# Side-chain changes in a minibinder against a DNA polymerase III alpha subunit finger domain-containing protein

The starting design is a 64-residue helical minibinder modelled against a DNA polymerase III alpha subunit finger domain-containing protein.

Target sequence: MDIDIDFQTKFDPTKVFDNCVPASMVKNGELVKHPCGQYFQAIPIDPHTDLAAIPYEAAEELGYFKMDFLHLSVLDHFANKQEIRMLLKLEPNWELLLDEQHVQKLFQIHRHARLLTRVRPRSIQELADCIALIRPGKRHLIDEYLNDRDAVREKSLYAKDDEGYTFKRSHAIAYAMTIVLQLHLIDLEVL

Starting binder sequence: FDIEDMFEGFDVDDEESKRFVKVAKQMLKEVEEKYKDDDEEKIIGQVFILLLILSFARYKKKRQ

Predicted starting complex, target first:
Amino acid sequence: MDIDIDFQTKFDPTKVFDNCVPASMVKNGELVKHPCGQYFQAIPIDPHTDLAAIPYEAAEELGYFKMDFLHLSVLDHFANKQEIRMLLKLEPNWELLLDEQHVQKLFQIHRHARLLTRVRPRSIQELADCIALIRPGKRHLIDEYLNDRDAVREKSLYAKDDEGYTFKRSHAIAYAMTIVLQLHLIDLEVL
Amino acid sequence: FDIEDMFEGFDVDDEESKRFVKVAKQMLKEVEEKYKDDDEEKIIGQVFILLLILSFARYKKKRQ
């Protein structure tokens, strides 16, 4: 599979996000689509065009936030949900985690290259465990984790901490998946 | 999800960032509710919103 072809596809937020409403503007007395803006809020929809019924200047004055997809370059590398599913099944280059220059670019974990060198994660679950371990209430578990990863994961890592906070395992997995996508981009020398 | 922590140490006190954070929090809430019975679709939706947050954070970094 040639991943470079997929990363060159222009990002279309309507293929990926739920509840997008294309932003609009008035041109020659007609309501037309804004080149790159989307609303993810309940904004009135013009039934003839399916665009936001309020032009973007007026919508801003009313408190709506237009999200401009021209400036969100990381998303340009991922065309659709199917591409993400395929990339997440593809083994990333885990060795990139051992290089602090690459780690500094990563979502959430950028300041924890030392932990990554100690843990050496080789799966999405183990990377998720690293994200959980860096939390203040769980850092005391690092040595125990290295001794018995399965036991700490199942009994302690995602359990309520001493202050009553929990970090959901599913959220840790989502963060790890996001990092895996970044590792694919770094391996292709795009990021 | 703590979106403010995701901004990689950037100040999120400007009006654009505050409005972005409000919208992003609502998007994550809606994905959780819509796909409460479909864990795979839920997590893929969450990943895209996290990519959106990452992209916005990098956009703000260029402006500093």

Binder helix 3 lies along a largely hydrophobic surface that includes target F17, I84, F107 and A174, with salt bridges to target K81 and R85 at one end. Helix 2 covers target F40, F65 and M67, while the binder's N-terminal region rests against target Y175.

All structures and effects on binding are computed rather than measured, and they may be mistaken. Each mutant is compared with the reference, the best design up to that point.

## 1. F48L

Binder F48, in helix 3, packs against target F11, V16, F17, N80, K81 and I84. Changing it to leucine is computed to be favorable, and this mutant becomes the reference. L48 keeps target V16, F17, K81 and I84, while nearby binder L51 gains target L75 and L181. The smaller side chain may let the helix settle more comfortably.

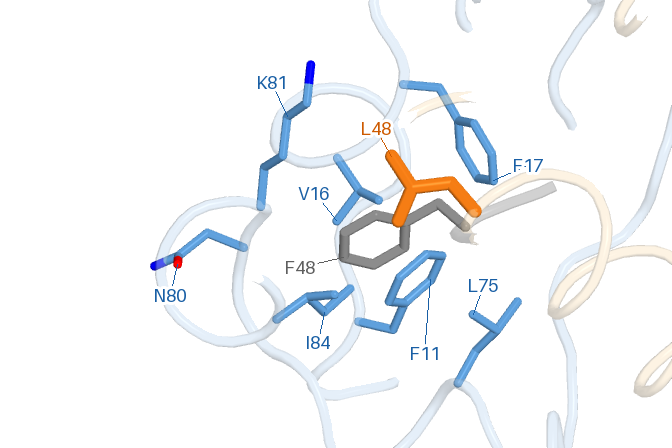
F48L near target V16, F17, K81 and I84, with the old side chain gray, the new one orange and target residues blue. Dashes in these pictures mark polar contacts in a single prediction; the description keeps to bonds found in a majority of the models.

## 2. V23I

In helix 2 of the reference, V23 touches target Q41, F65 and M67. Isoleucine here is predicted to be neutral, so valine stays. The extra methyl group reaches target F40, apparently with little net benefit.

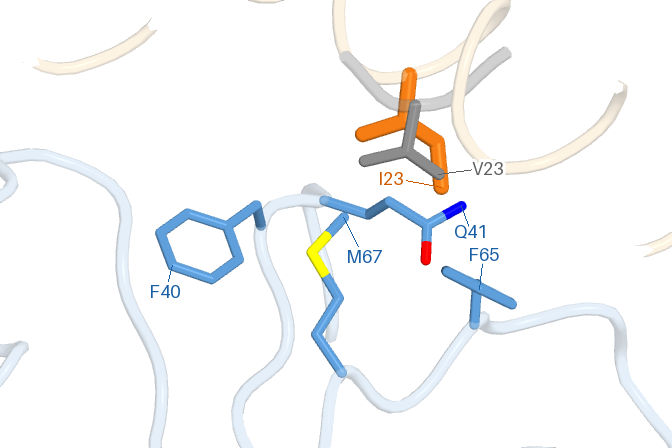
V23I beside target F40, Q41, F65 and M67.

## 3. F20Y

Binder F20, also in helix 2, rests on target F65 and M67. The change to tyrosine is predicted to be deleterious and is dropped. Y20 has the same partners, so the contacts do not explain the result. Its hydroxyl may be costly to bury against these nonpolar side chains.

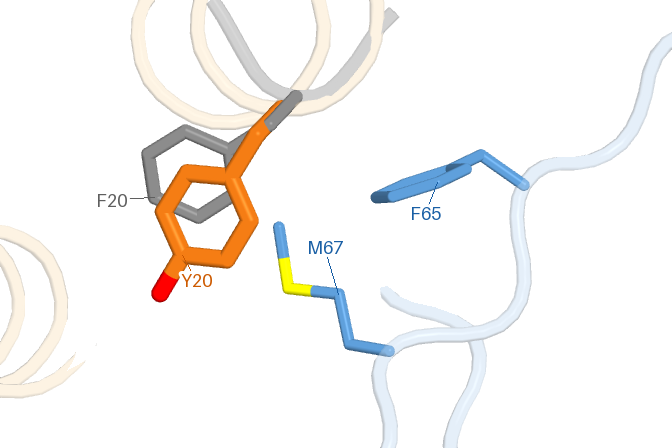
F20Y with target F65 and M67.

## 4. I44F

Binder I44, in helix 3, packs only against target K81. Phenylalanine is computed to be favorable, and the reference now carries both F48L and I44F. The ring spans target K81, I84, R85 and L88, and binder S55 gains a hydrogen bond to the backbone of target L72. Broader nonpolar packing probably outweighs the lost salt bridge between binder E41 and target K81.

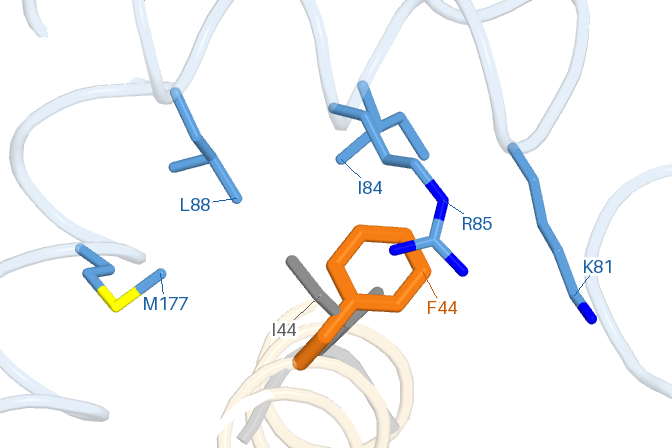
I44F among target K81, I84, R85 and L88.

## 5. F1M

The binder's N-terminal F1 sits against target H171, A174 and Y175. Methionine is computed to be unfavorable and is not kept. M1 holds target H171 and Y175 but loses A174, suggesting that a flexible chain fits this patch less well than the phenyl ring.

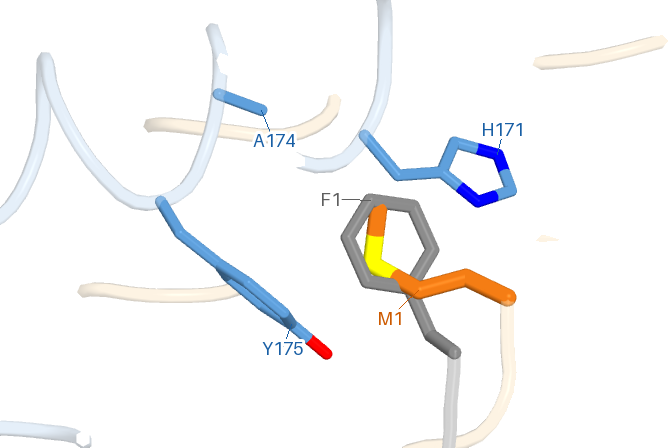
F1M next to target H171, A174 and Y175.

## 6. R19Q

From binder helix 2, R19 forms a salt bridge with target E60, hydrogen-bonds to the Y64 backbone and packs on F65. Its replacement by glutamine is predicted to be neutral, leaving the reference unchanged. Q19 retains only target F65. The polar contacts may add little because water competes for them.

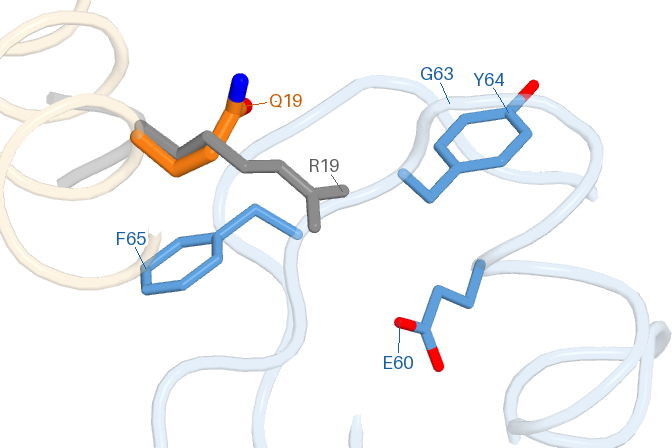
R19Q near target E60, Y64 and F65.

## 7. G45Q

Binder G45, in helix 3, has no steady contact with the target. Glutamine makes no appreciable predicted difference and is not adopted. It merely grazes target D18, so this position seems peripheral to the interface.

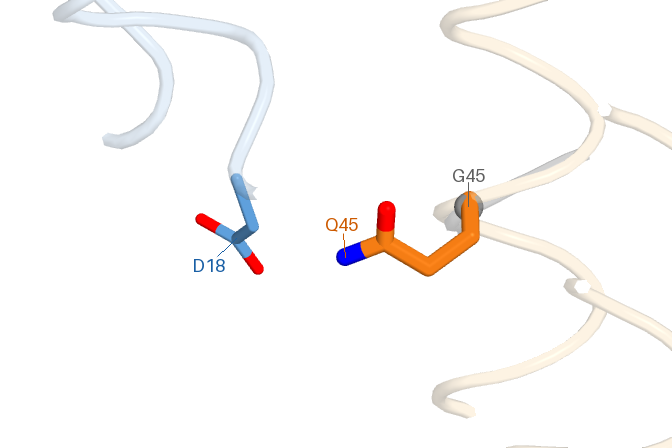
G45Q and target D18.

## 8. L54V

Farther along helix 3, binder L54 contacts target F107 and Q182. Shortening it to valine is predicted to be neutral, and leucine remains. V54 loses target Q182 but keeps F107, which may be the more useful partner.

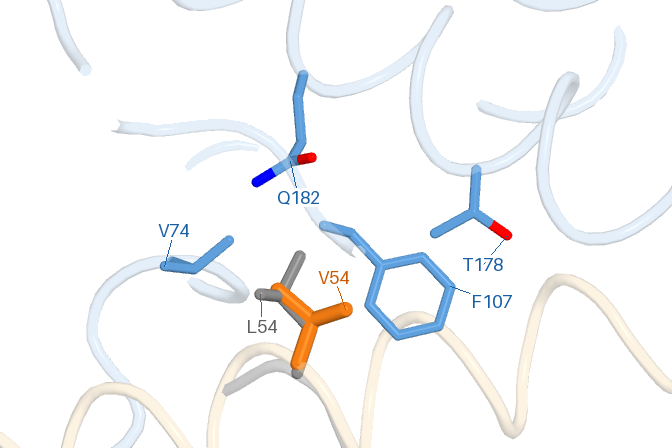
L54V with target F107 and Q182.

## 9. F44L

The reference's F44 covers target K81, I84, R85 and L88. Leucine at this position is computed to be unfavorable, so the ring stays. L44 gives up target I84 and L88, and the salt bridge from binder E41 to target K81 returns. Isoleucine also missed that hydrophobic pair, which suggests that reaching it is the advantage of phenylalanine.

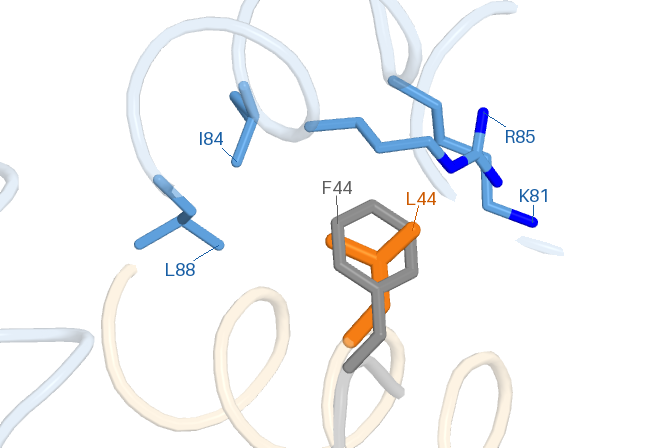
F44L beside target K81, I84, R85 and L88.

## 10. F20L

Here leucine replaces binder F20, the ring lying on target F65 and M67. The mutant is computed to be unfavorable and is set aside. L20 still touches both residues, so the partners alone give no explanation. Taken with tyrosine, the result suggests a need for a surface that is both broad and wholly nonpolar.

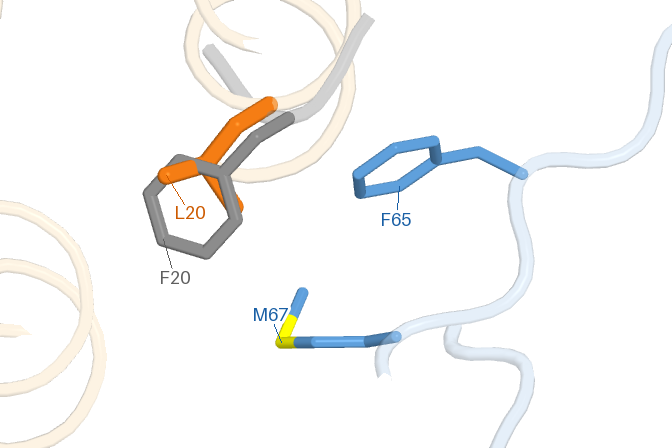
F20L against target F65 and M67.

## 11. V47A

Binder V47, midway along helix 3, packs against target A174 and M177. Trimming it to alanine is predicted to be neutral, and the reference stands. A47 loses target A174, keeps M177 and makes a backbone hydrogen bond to T178, which may offset the reduced packing.

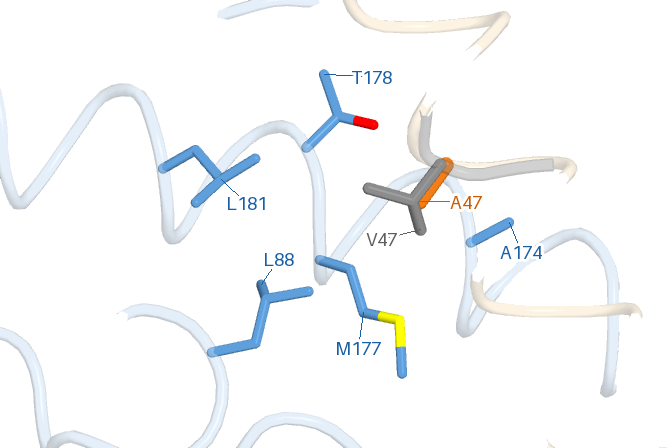
V47A near target A174, M177 and T178.

## 12. F1Y

This mutant adds a hydroxyl to binder F1, which contacts target H171, A174 and Y175. The predicted effect is deleterious, and phenylalanine is retained. Like methionine, tyrosine loses target A174 while keeping the other partners. Aromatic character alone seems insufficient, and the hydroxyl may shift the ring.

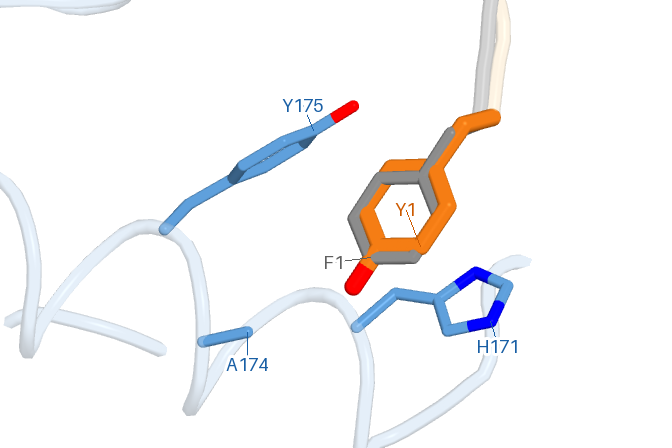
F1Y with target H171, A174 and Y175.

## 13. L48E

In the reference, L48 packs against target V16, F17, K81 and I84. Glutamate is predicted to be neutral and is not carried forward. E48 keeps target V16 and trades the remaining packing for a salt bridge with K81, while binder F44 shifts from target K81 and I84 toward M177. The charge pair may compensate for the lost nonpolar contact.

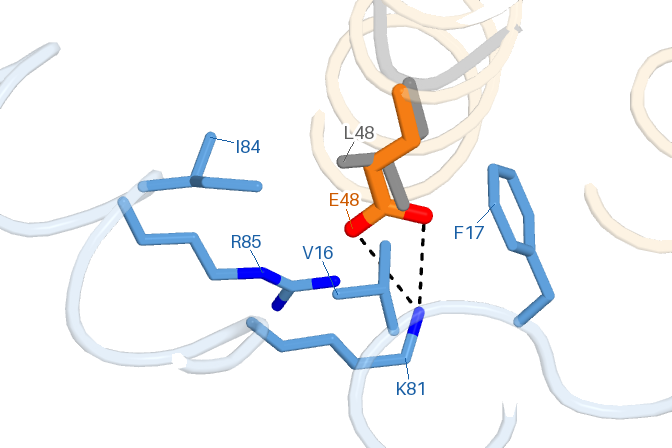
L48E among target V16, F17, K81 and I84.

## 14. L50M

Binder L50, in helix 3, nestles among target F107, A174, Y175 and T178. Methionine is computed to be unfavorable, so leucine stays. M50 has the same partners, leaving the cause uncertain. Binder F1 loses target A174, however, hinting that the longer chain disturbs the patch they share.

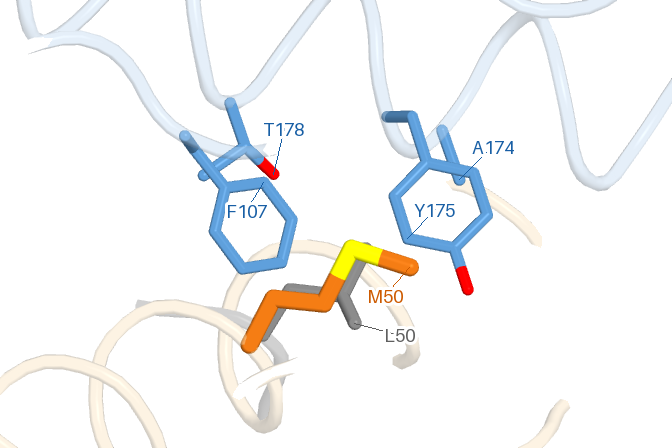
L50M amid target F107, A174, Y175 and T178.

## 15. F20E

Glutamate now takes the place of binder F20 against target F65 and M67. This change is predicted to be strongly deleterious and is discarded. E20 loses target M67, and neighboring binder R19 loses its polar contacts with target E60 and Y64. A charge on this nonpolar patch probably carries a large desolvation cost.

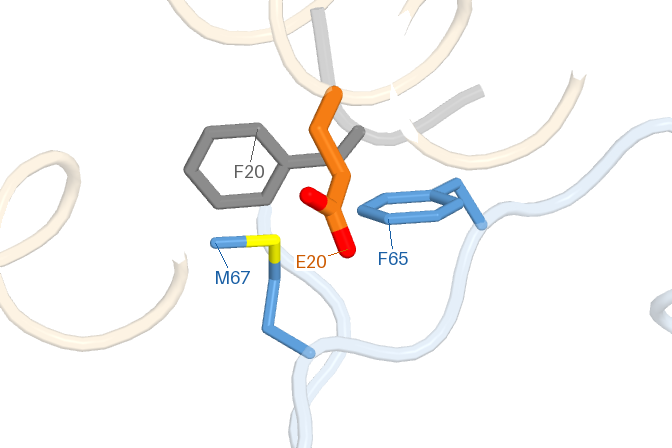
F20E beside target F65 and M67.

## 16. M27I

Binder M27, in helix 2, contacts target F17 and F40. The isoleucine mutant is computed to be unfavorable and is not kept. I27 touches only target F40, although binder I49 picks up F17. The shorter, branched side chain may fit less well between the target's rings.

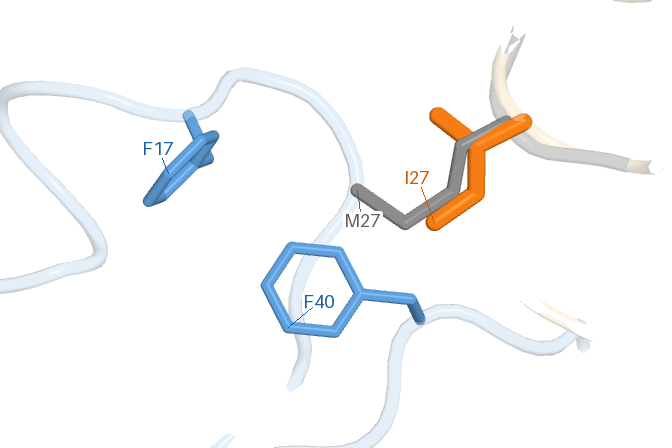
M27I near target F17 and F40.

## The final design and what the target wants

The best design carries F48L and I44F. It is computed to be far more favorable than the start, and its interface is predicted with confidence.

Final binder sequence: FDIEDMFEGFDVDDEESKRFVKVAKQMLKEVEEKYKDDDEEKIFGQVLILLLILSFARYKKKRQ

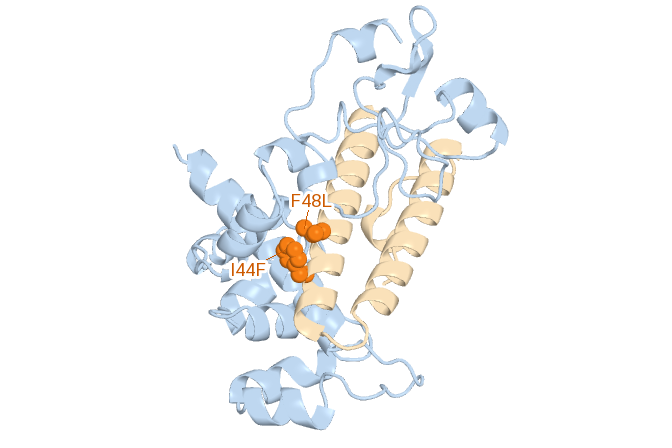
The final complex, with the target pale blue, the binder pale orange and the side chains that differ from the start as orange spheres.

The predictions favor a well-fitted hydrophobic interface. On binder helix 3, they favor an aromatic ring at position 44 reaching target I84 and L88, and leucine at 50 against target F107 and Y175. At binder position 48, leucine is preferred to phenylalanine, and glutamate paired with target K81 does about as well as leucine.

Elsewhere on the binder, the predictions favor phenylalanine at position 20 on target F65 and M67, phenylalanine at 1 against target H171, A174 and Y175, and methionine at 27 by target F17 and F40. Binder positions 19, 23, 45, 47 and 54 each tolerate the substitution tried, without a clear gain.

The changes to avoid are hydroxyls or non-aromatic substitutes at binder positions 1 and 20, leucine or isoleucine at 44, methionine at 50 and isoleucine at 27. The largest predicted penalty comes from a negative charge at position 20.